The starting design was a 112-residue nanobody modelled against the KRAB-A domain-containing protein 2-like of Polyphaga, possibly a single domain of it.

Target sequence: MEKEEPLSDMKNRFNNRLTELVSVKSQNSQIFTKTAYMEMIKKVKNSKSKQTNKTPSDYQRLRRFDVMTIREVEKLIVPVKEDNVIKYYVHTEEIFDTLRDLHITIGHGGRNRMEKEVHSKFKNITREMIVIYLNLCMTCQKKH

Starting nanobody: EVQLVESGGGLVQAGGSLRLSCVASGITVEEYILAWYRQPPGNERDWVATILLENLAYADSVKGRFTVSRDNAKNTLYLQMNSLEPEDTATYYCWDQANRIWGQGTLVTVSS

Modelled complex:
């Protein structure tokens, strides 16, 4: 019998393909390692704590980023507008698990459904990342 | 405050080798996504290689000839270029993905 690929192997294959994808010239998405993500959280908090004397860099940062605490974990988000829609930024070490969990939640839906759900919740997960994940998903591959 | 400075470019005969350096400040080379790109004369920048933590990726045109490495103590990214050909002639740039910062570039010219 063919062995099923362990989840850790799928994650490694995803992360290898992610490295190649980040390298292609396209990308308007701002992509972070975990370290870069945490440093941005610190910078955003520092910019917000200034009562006076914000620099132009502080204002530019605060146009793109905010920080929200969820269950004692700080998350980088797109600043919330009056529609109260929350969009998250993710770092490279969590993209695979994020895609996997969402895909399971929608019942292994197809590419269009997955893209809609991902883009409603996440700012910096691209269509290409979703395609990489779906090509690795054993359940979806078995369907055709 | 992030700054990337490339060096090591120059004129080399085909078949030769060069090592490029990219010295970083404001970030740590071992914990940020960094890449090498090159811009041939009159063309757009083309991707060469990327390092993301322990993962390396190379463009097909340079696989087997170019190697990326780091020296964490010097906060420096390297591009070792072997078996150079005239097609490798370009200005080489270091790129920080998270901060979207380019270095100033270093020119490599490979003569026949």
């Amino acid at each position: 019998m063919e062995k099923e690929e362990p989840l850790s192997d799928m994650k490694n294959r995803f992360n290898n393909r992610l490295t190649e994808l980040v390298s292609v010239k396209s990308q308007n998405s701002q992509i972070f390692t975990k370290t870069a993500y945490m440093e941005m959280i610190k910078k955003v908090k520092n910019s917000k704590s200034k009562q006076t004397n914000k620099t132009p860099s502080d204002y530019q940062r605060l146009r793109r980023f905010d920080v929200m605490t969820i269950r004692e974990v700080e998350k980088l988000i797109v600043p919330v507008k009056e529609d109260n829609v929350i969009k998250y930024y993710v770092h490279t070490e969590e993209i695979f698990d994020t895609l996997r969990d969402l895909h399971i939640t929608i019942g292994h839906g197809g590419r269009n459904r997955m893209e809609k759900e991902v883009h409603s919740k996440f700012k910096n997960i691209t269509r290409e990342m979703i395609v990489i994940y779906l090509n690795l998903c054993m359940t979806c591959q078995k369907k055709h | 405050e992030v700054q990337l400075v490339e060096s090591g470019g120059g004129l080399v005969q085909a078949g030769g080798s060069l090592r490029l350096s990219c010295v970083a400040s404001g970030i740590t080379v071992e914990e940020y996504i960094l890449a090498w790109y090159r811009q041939p004369p009159g063309n757009e920048r083309d991707w060469v290689a990327t390092i993301l933590l322990e993962n390396l990726a190379y463009a097909d045109s340079v696989k087997g000839r170019f190697t990326v490495s780091r020296d964490n103590a010097k906060n420096t990214l390297y591009l070792q270029m072997n078996s150079l050909e005239p097609e490798d002639t370009a200005t080489y740039y270091c790129w920080d993905q998270a901060n979207r910062i380019w270095g100033q570039g270093t020119l490599v010219t490979v003569s026949s």

Numbering runs sequentially along each chain, not by an antibody scheme. All structures and effects on binding described here were computed, not measured.

The nanobody lay across a target helix bearing Thr19, Val22 and Ser23, and the following loop, Lys25 to Thr33. In its CDR1, Ile33 rested against target Ile31 and Thr33. CDR2 covered target Thr19, while binder Tyr37, Trp47 and Thr50 hydrogen-bonded to Ser23. CDR3 reached target Val22, Gln27 and Gln30. Substitutions below are all in the nanobody, and each mutant was built from and compared with the current lead, the best design to that point.

## Mutant 1: positions 35, 53 and 99

With Ala35→Gln, Leu53→Glu and Asn99→Asp, predicted affinity was higher than at the start. In CDR1, Gln35 hydrogen-bonded to the backbone of target Ser23, where alanine had made no lasting contact. In CDR3, Asp99 formed a salt bridge with target Lys43, which asparagine had only grazed. Glu53 in CDR2 looked less suitable, giving up leucine's contacts with target Thr33 and Glu93 and bringing like charge near the latter. No substitution could be credited alone, and all three entered the current lead.

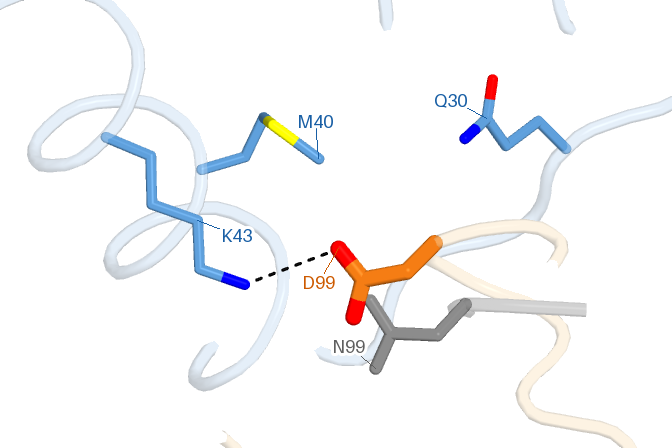
Asn99→Asp near Gln30, Met40 and Lys43, with the old side chain gray, the new one orange and target residues blue. Here and below, any dashes link polar atoms that lie close in one sampled model; the description keeps to bonds found in a majority of the models.

## Mutant 2: positions 31, 50 and 99

Glu31→Asp, Thr50→Lys and Asp99→Glu together were expected to weaken binding greatly. No reliable pose emerged. In the lead, Glu31 had contacted target Thr33 and Thr35, Thr50 had bonded to the Ser23 backbone, and Asp99 had paired with Lys43. Lysine was arguably the most drastic change, but the causes could not be separated.

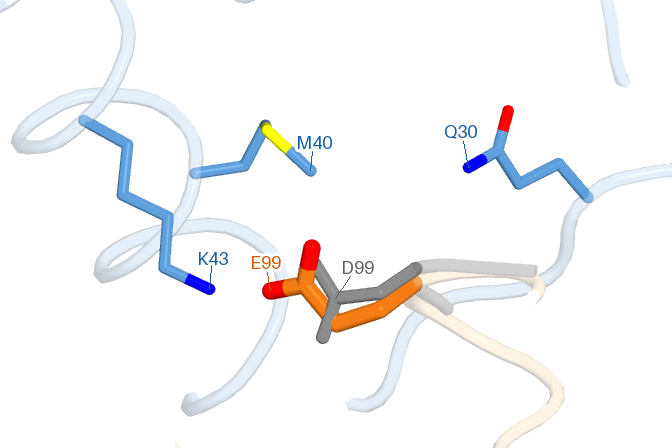
Asp99→Glu laid onto the lead's pose, near target Gln30, Met40 and Lys43.

## Mutant 3: position 50

Consider Thr50→Tyr, which sharply worsened predicted binding. The complex could no longer be placed with confidence. Threonine, in CDR2, had fitted closely against target Ser23, and there was probably too little room there for an aromatic ring or, perhaps, the earlier lysine.

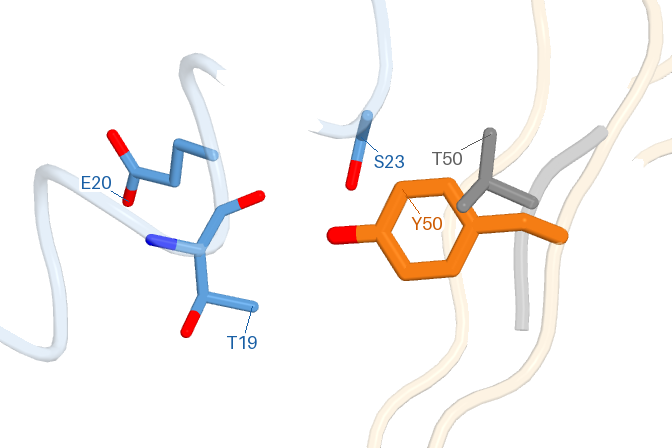
Thr50→Tyr laid onto the lead's pose, near target Thr19, Glu20 and Ser23.

## Mutant 4: position 26

Relative to the current lead, Gly26→Leu left the modelled association about the same. This CDR1 glycine had scarcely brushed target Lys43, and leucine found no consistent partner. The added hydrophobic surface apparently lay outside the interface, and glycine was kept.

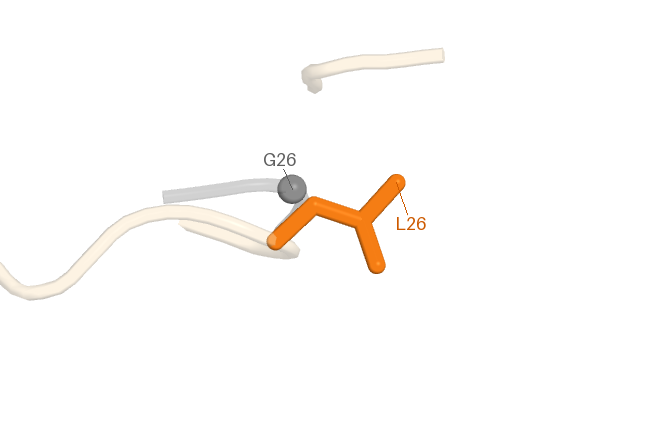
Gly26→Leu, with no target residue near enough to be drawn.

## Mutant 5: positions 31, 98 and 99

The mutant combining Glu31→His, Ala98→Tyr and Asp99→Val was predicted to bind far more loosely than the lead. Its placement was uncertain. Valine could not keep the salt bridge to target Lys43, and tyrosine added bulk where Ala98 had touched Phe32 and made a backbone hydrogen bond to Gln30. Either change, or the histidine, might have been responsible.

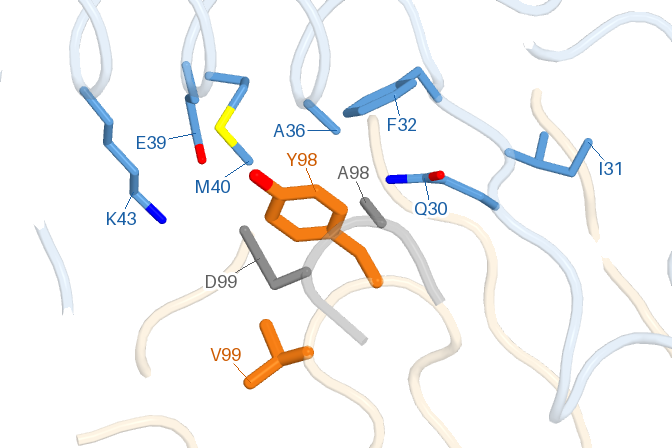
Ala98→Tyr and Asp99→Val near target Gln30, Phe32, Met40 and Lys43.

## Mutant 6: position 98

The computed affinity of the Ala98→Pro mutant was much lower than the lead's. Again no dependable pose was found. Proline restricts the backbone and lacks an amide hydrogen, so it may have disturbed the close approach of CDR3 to target Gln30 and Phe32.

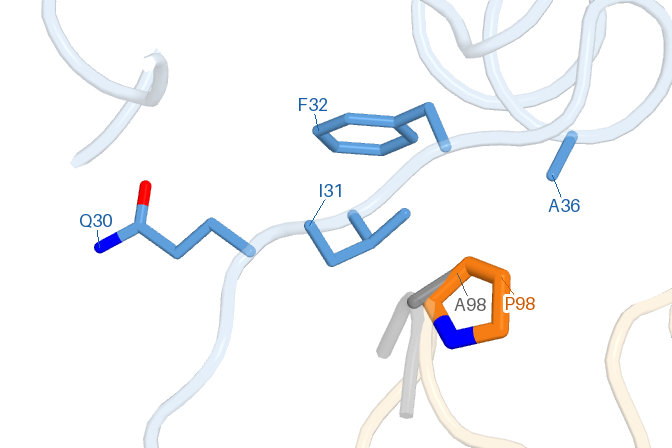
Ala98→Pro near target Gln30, Ile31, Phe32 and Ala36.

## Mutant 7: position 100

Arg100→Asp was expected to leave binding essentially unchanged. The CDR3 arginine had bonded to the backbone of target Gln27 and leaned on Gln30, despite the like charge of target Arg64 nearby. Aspartate exchanged those contacts for a salt bridge with Arg64. Gain and loss presumably cancelled, and arginine stayed.

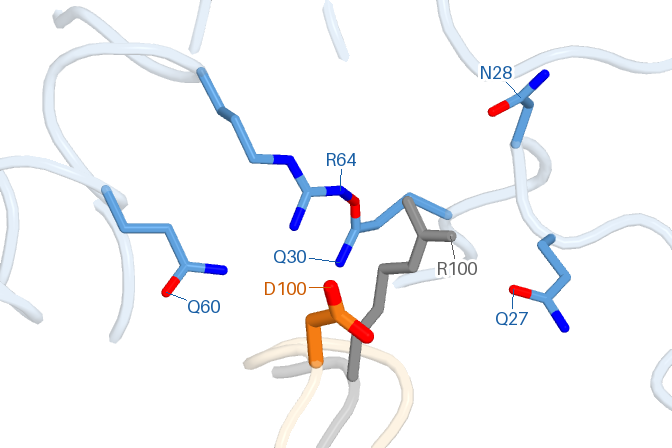
Arg100→Asp near target Gln27, Asn28, Gln30 and Arg64.

## Mutant 8: positions 52, 98 and 100

Next came Leu52→Lys, Ala98→Leu and Arg100→Gln, which together greatly worsened predicted binding. No trustworthy pose remained to show why. The substitutions put a charge where Leu52 had met target Thr19, enlarged the residue beside Phe32 and removed the arginine that had reached Gln27. Every mutant that replaced Ala98 had fared badly, though only proline was tested alone.

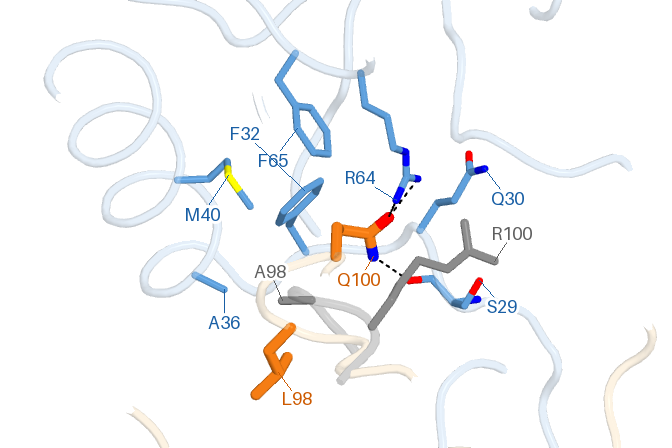
Arg100→Gln and Ala98→Leu near target Gln30, Phe32 and Arg64.

## Mutant 9: position 52

Compared with the current lead, Leu52→Arg weakened the modelled association. Arginine preserved leucine's contact with target Thr19, added a hydrogen bond to it and reached Thr92. However, binder Thr50 lost its bond to the Ser23 backbone. Fitting the long, charged side chain into CDR2 may have cost more than the new contacts returned.

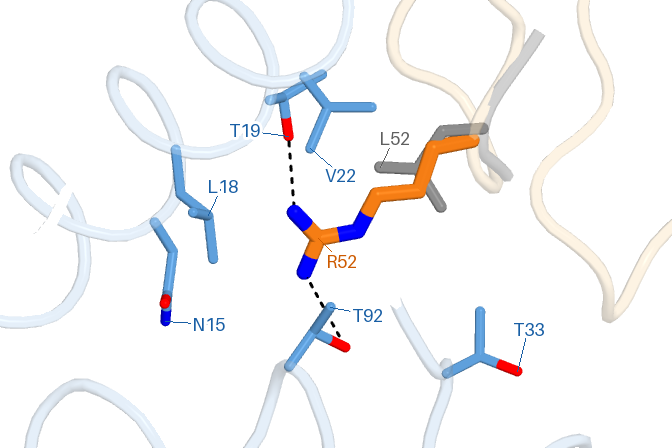
Leu52→Arg near target Thr19, Val22, Thr33 and Thr92.

## Mutant 10: position 97

The Gln97→His mutant was predicted to bind more tightly than the lead. In CDR3, glutamine had rested against target Ile31. Histidine also touched Val22 and Gln30 and hydrogen-bonded to the Ile31 backbone. The pose shifted, bringing binder Gln35 and Thr50 against Val22, while Thr50 left Ser23 and Trp47 left Val24. The ring plausibly filled the space between target helix and loop better, and this mutant became the current lead.

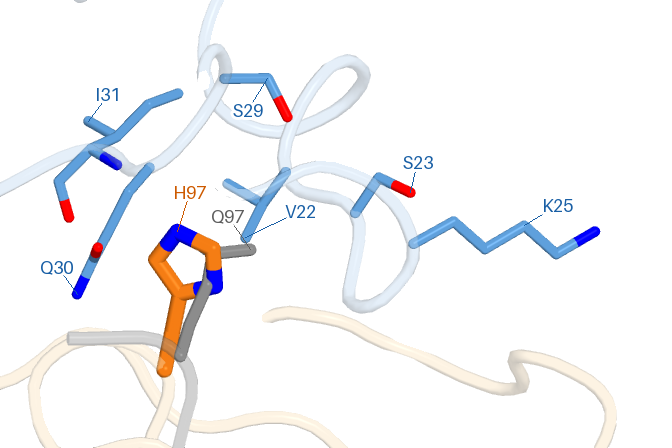
Gln97→His near target Val22, Ser29, Gln30 and Ile31.

## Mutant 11: position 97

With His97→Leu, computed affinity was higher than the current lead's. Leucine gave up histidine's contacts, hydrogen bond included, and settled against target Gln27 and Ser29. The pose moved again: binder Ile33 and Gln35 left Val22, while Tyr37 and Trp95 closed on Gln27, Tyr37 bonding to its backbone. The benefit probably came from this wider engagement of the target loop. Leu97 was carried forward.

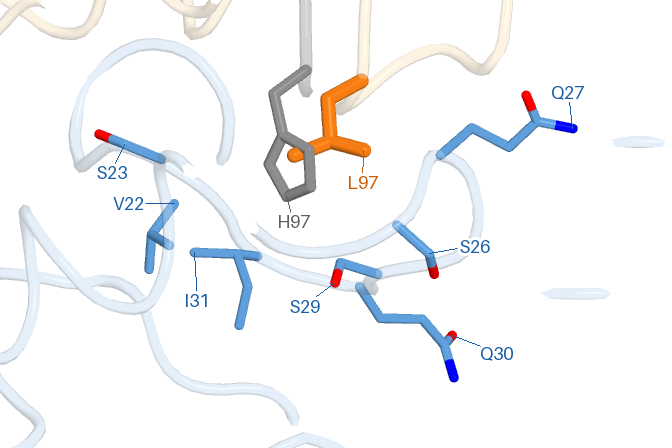
His97→Leu near target Val22, Gln27, Ser29 and Ile31.

## Mutant 12: position 100

Arg100→Gln, on its own, was expected to weaken binding. In the new lead, arginine lay against target Asn28 and Arg64 and bonded to the Asn28 backbone. Glutamine removed the like-charge pairing, touched Gln30 and bonded to the backbones of Gln27 and Ser29, but binder Leu97 slipped from those two residues to Ile31. Arginine may have helped hold the newer pose, a role it would not have had when aspartate was tolerated.

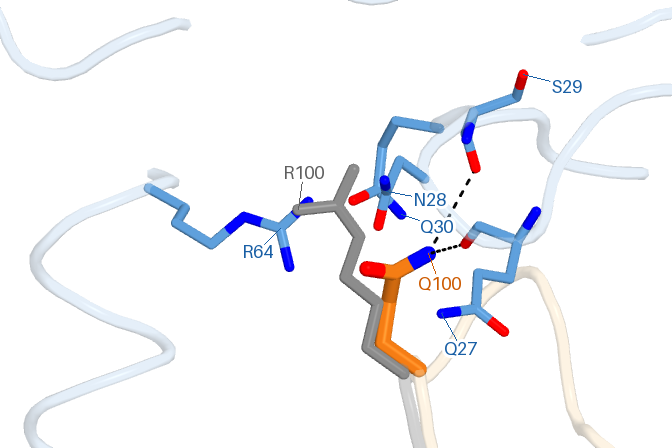
Arg100→Gln near target Gln27, Asn28, Ser29 and Arg64.

## Mutant 13: position 100

Consider Arg100→Ile, which worsened predicted binding severely. Isoleucine touched only target Gln30, and its side chain could not hydrogen-bond. Binder Leu97 again left Gln27 and Ser29, and Tyr37 lost its bond to Gln27. A new salt bridge from binder Glu1 to target Arg61, and Trp47 contacts with Ser23, did not compensate. Position 100 appeared to need a polar partner for this polar surface.

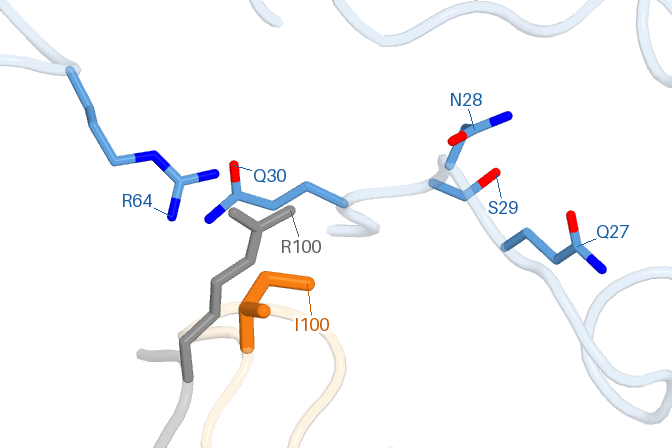
Arg100→Ile near target Gln27, Asn28, Gln30 and Arg64.

## Mutant 14: position 33

Relative to the current lead, Ile33→Ala greatly weakened the modelled association. Isoleucine had covered target Ile31 and Thr33, whereas alanine hardly reached Thr33. Binder Leu97 also lost Gln27 and Ser29, while Gln35 and Trp47 gained hydrogen bonds to the target helix. These seemed a poor replacement for a hydrophobic anchor in CDR1.

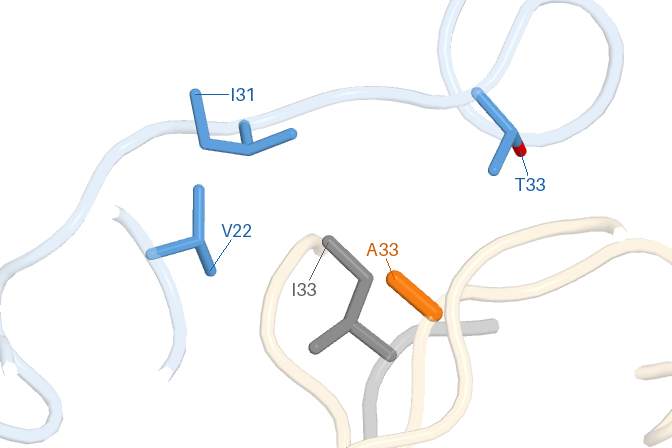
Ile33→Ala near target Val22, Ile31 and Thr33.

## Mutant 15: position 52

The Leu52→Ile mutant was predicted to bind more loosely than the lead. Isoleucine kept the contact with target Thr19 and added Val22, so the contacts did not explain the decline. Taken with the arginine result, this suggested a preference for leucine's particular shape.

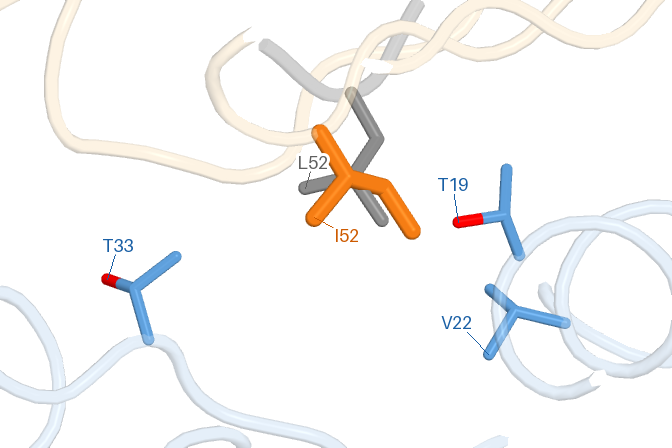
Leu52→Ile near target Thr19, Val22 and Thr33.

## What the target asked of a binder

The best design was mutant 11, carrying Ala35→Gln, Leu53→Glu, Gln97→Leu and Asn99→Asp. It was predicted to bind far better than the start, with moderate confidence in its interface.

Final nanobody: EVQLVESGGGLVQAGGSLRLSCVASGITVEEYILQWYRQPPGNERDWVATILEENLAYADSVKGRFTVSRDNAKNTLYLQMNSLEPEDTATYYCWDLADRIWGQGTLVTVSS

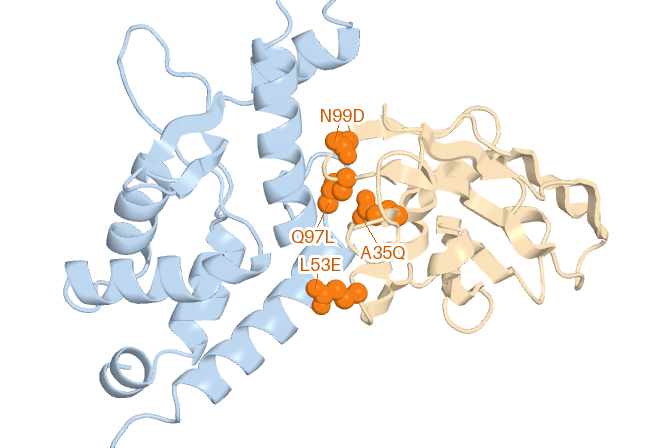
The final complex, with the target pale blue, the nanobody pale orange and side chains differing from the start as orange spheres.

The predictions favored a close hold on the target loop. Binder Leu97, Tyr37, Trp95 and Trp102 gathered around target Gln27, Arg100 bonded to the Asn28 backbone, and hydrophobic Ile33 covered Ile31 and Thr33. Along the helix, they favored compact, polar Thr50 at target Ser23 and Leu52 at Thr19. Binder Gln35, finally bonded to the Lys25 backbone, and Asp99, paired with Lys43, looked well matched, although neither was tested alone. Glu53 remained beside a like charge and had no demonstrated merit.

The predictions argued against bulk at binder position 50, proline and perhaps larger residues at 98, trimming Ile33, arginine or isoleucine at 52, and uncharged replacements for Arg100. An added hydrogen bond or salt bridge did not by itself improve predicted binding when neighboring contacts were lost.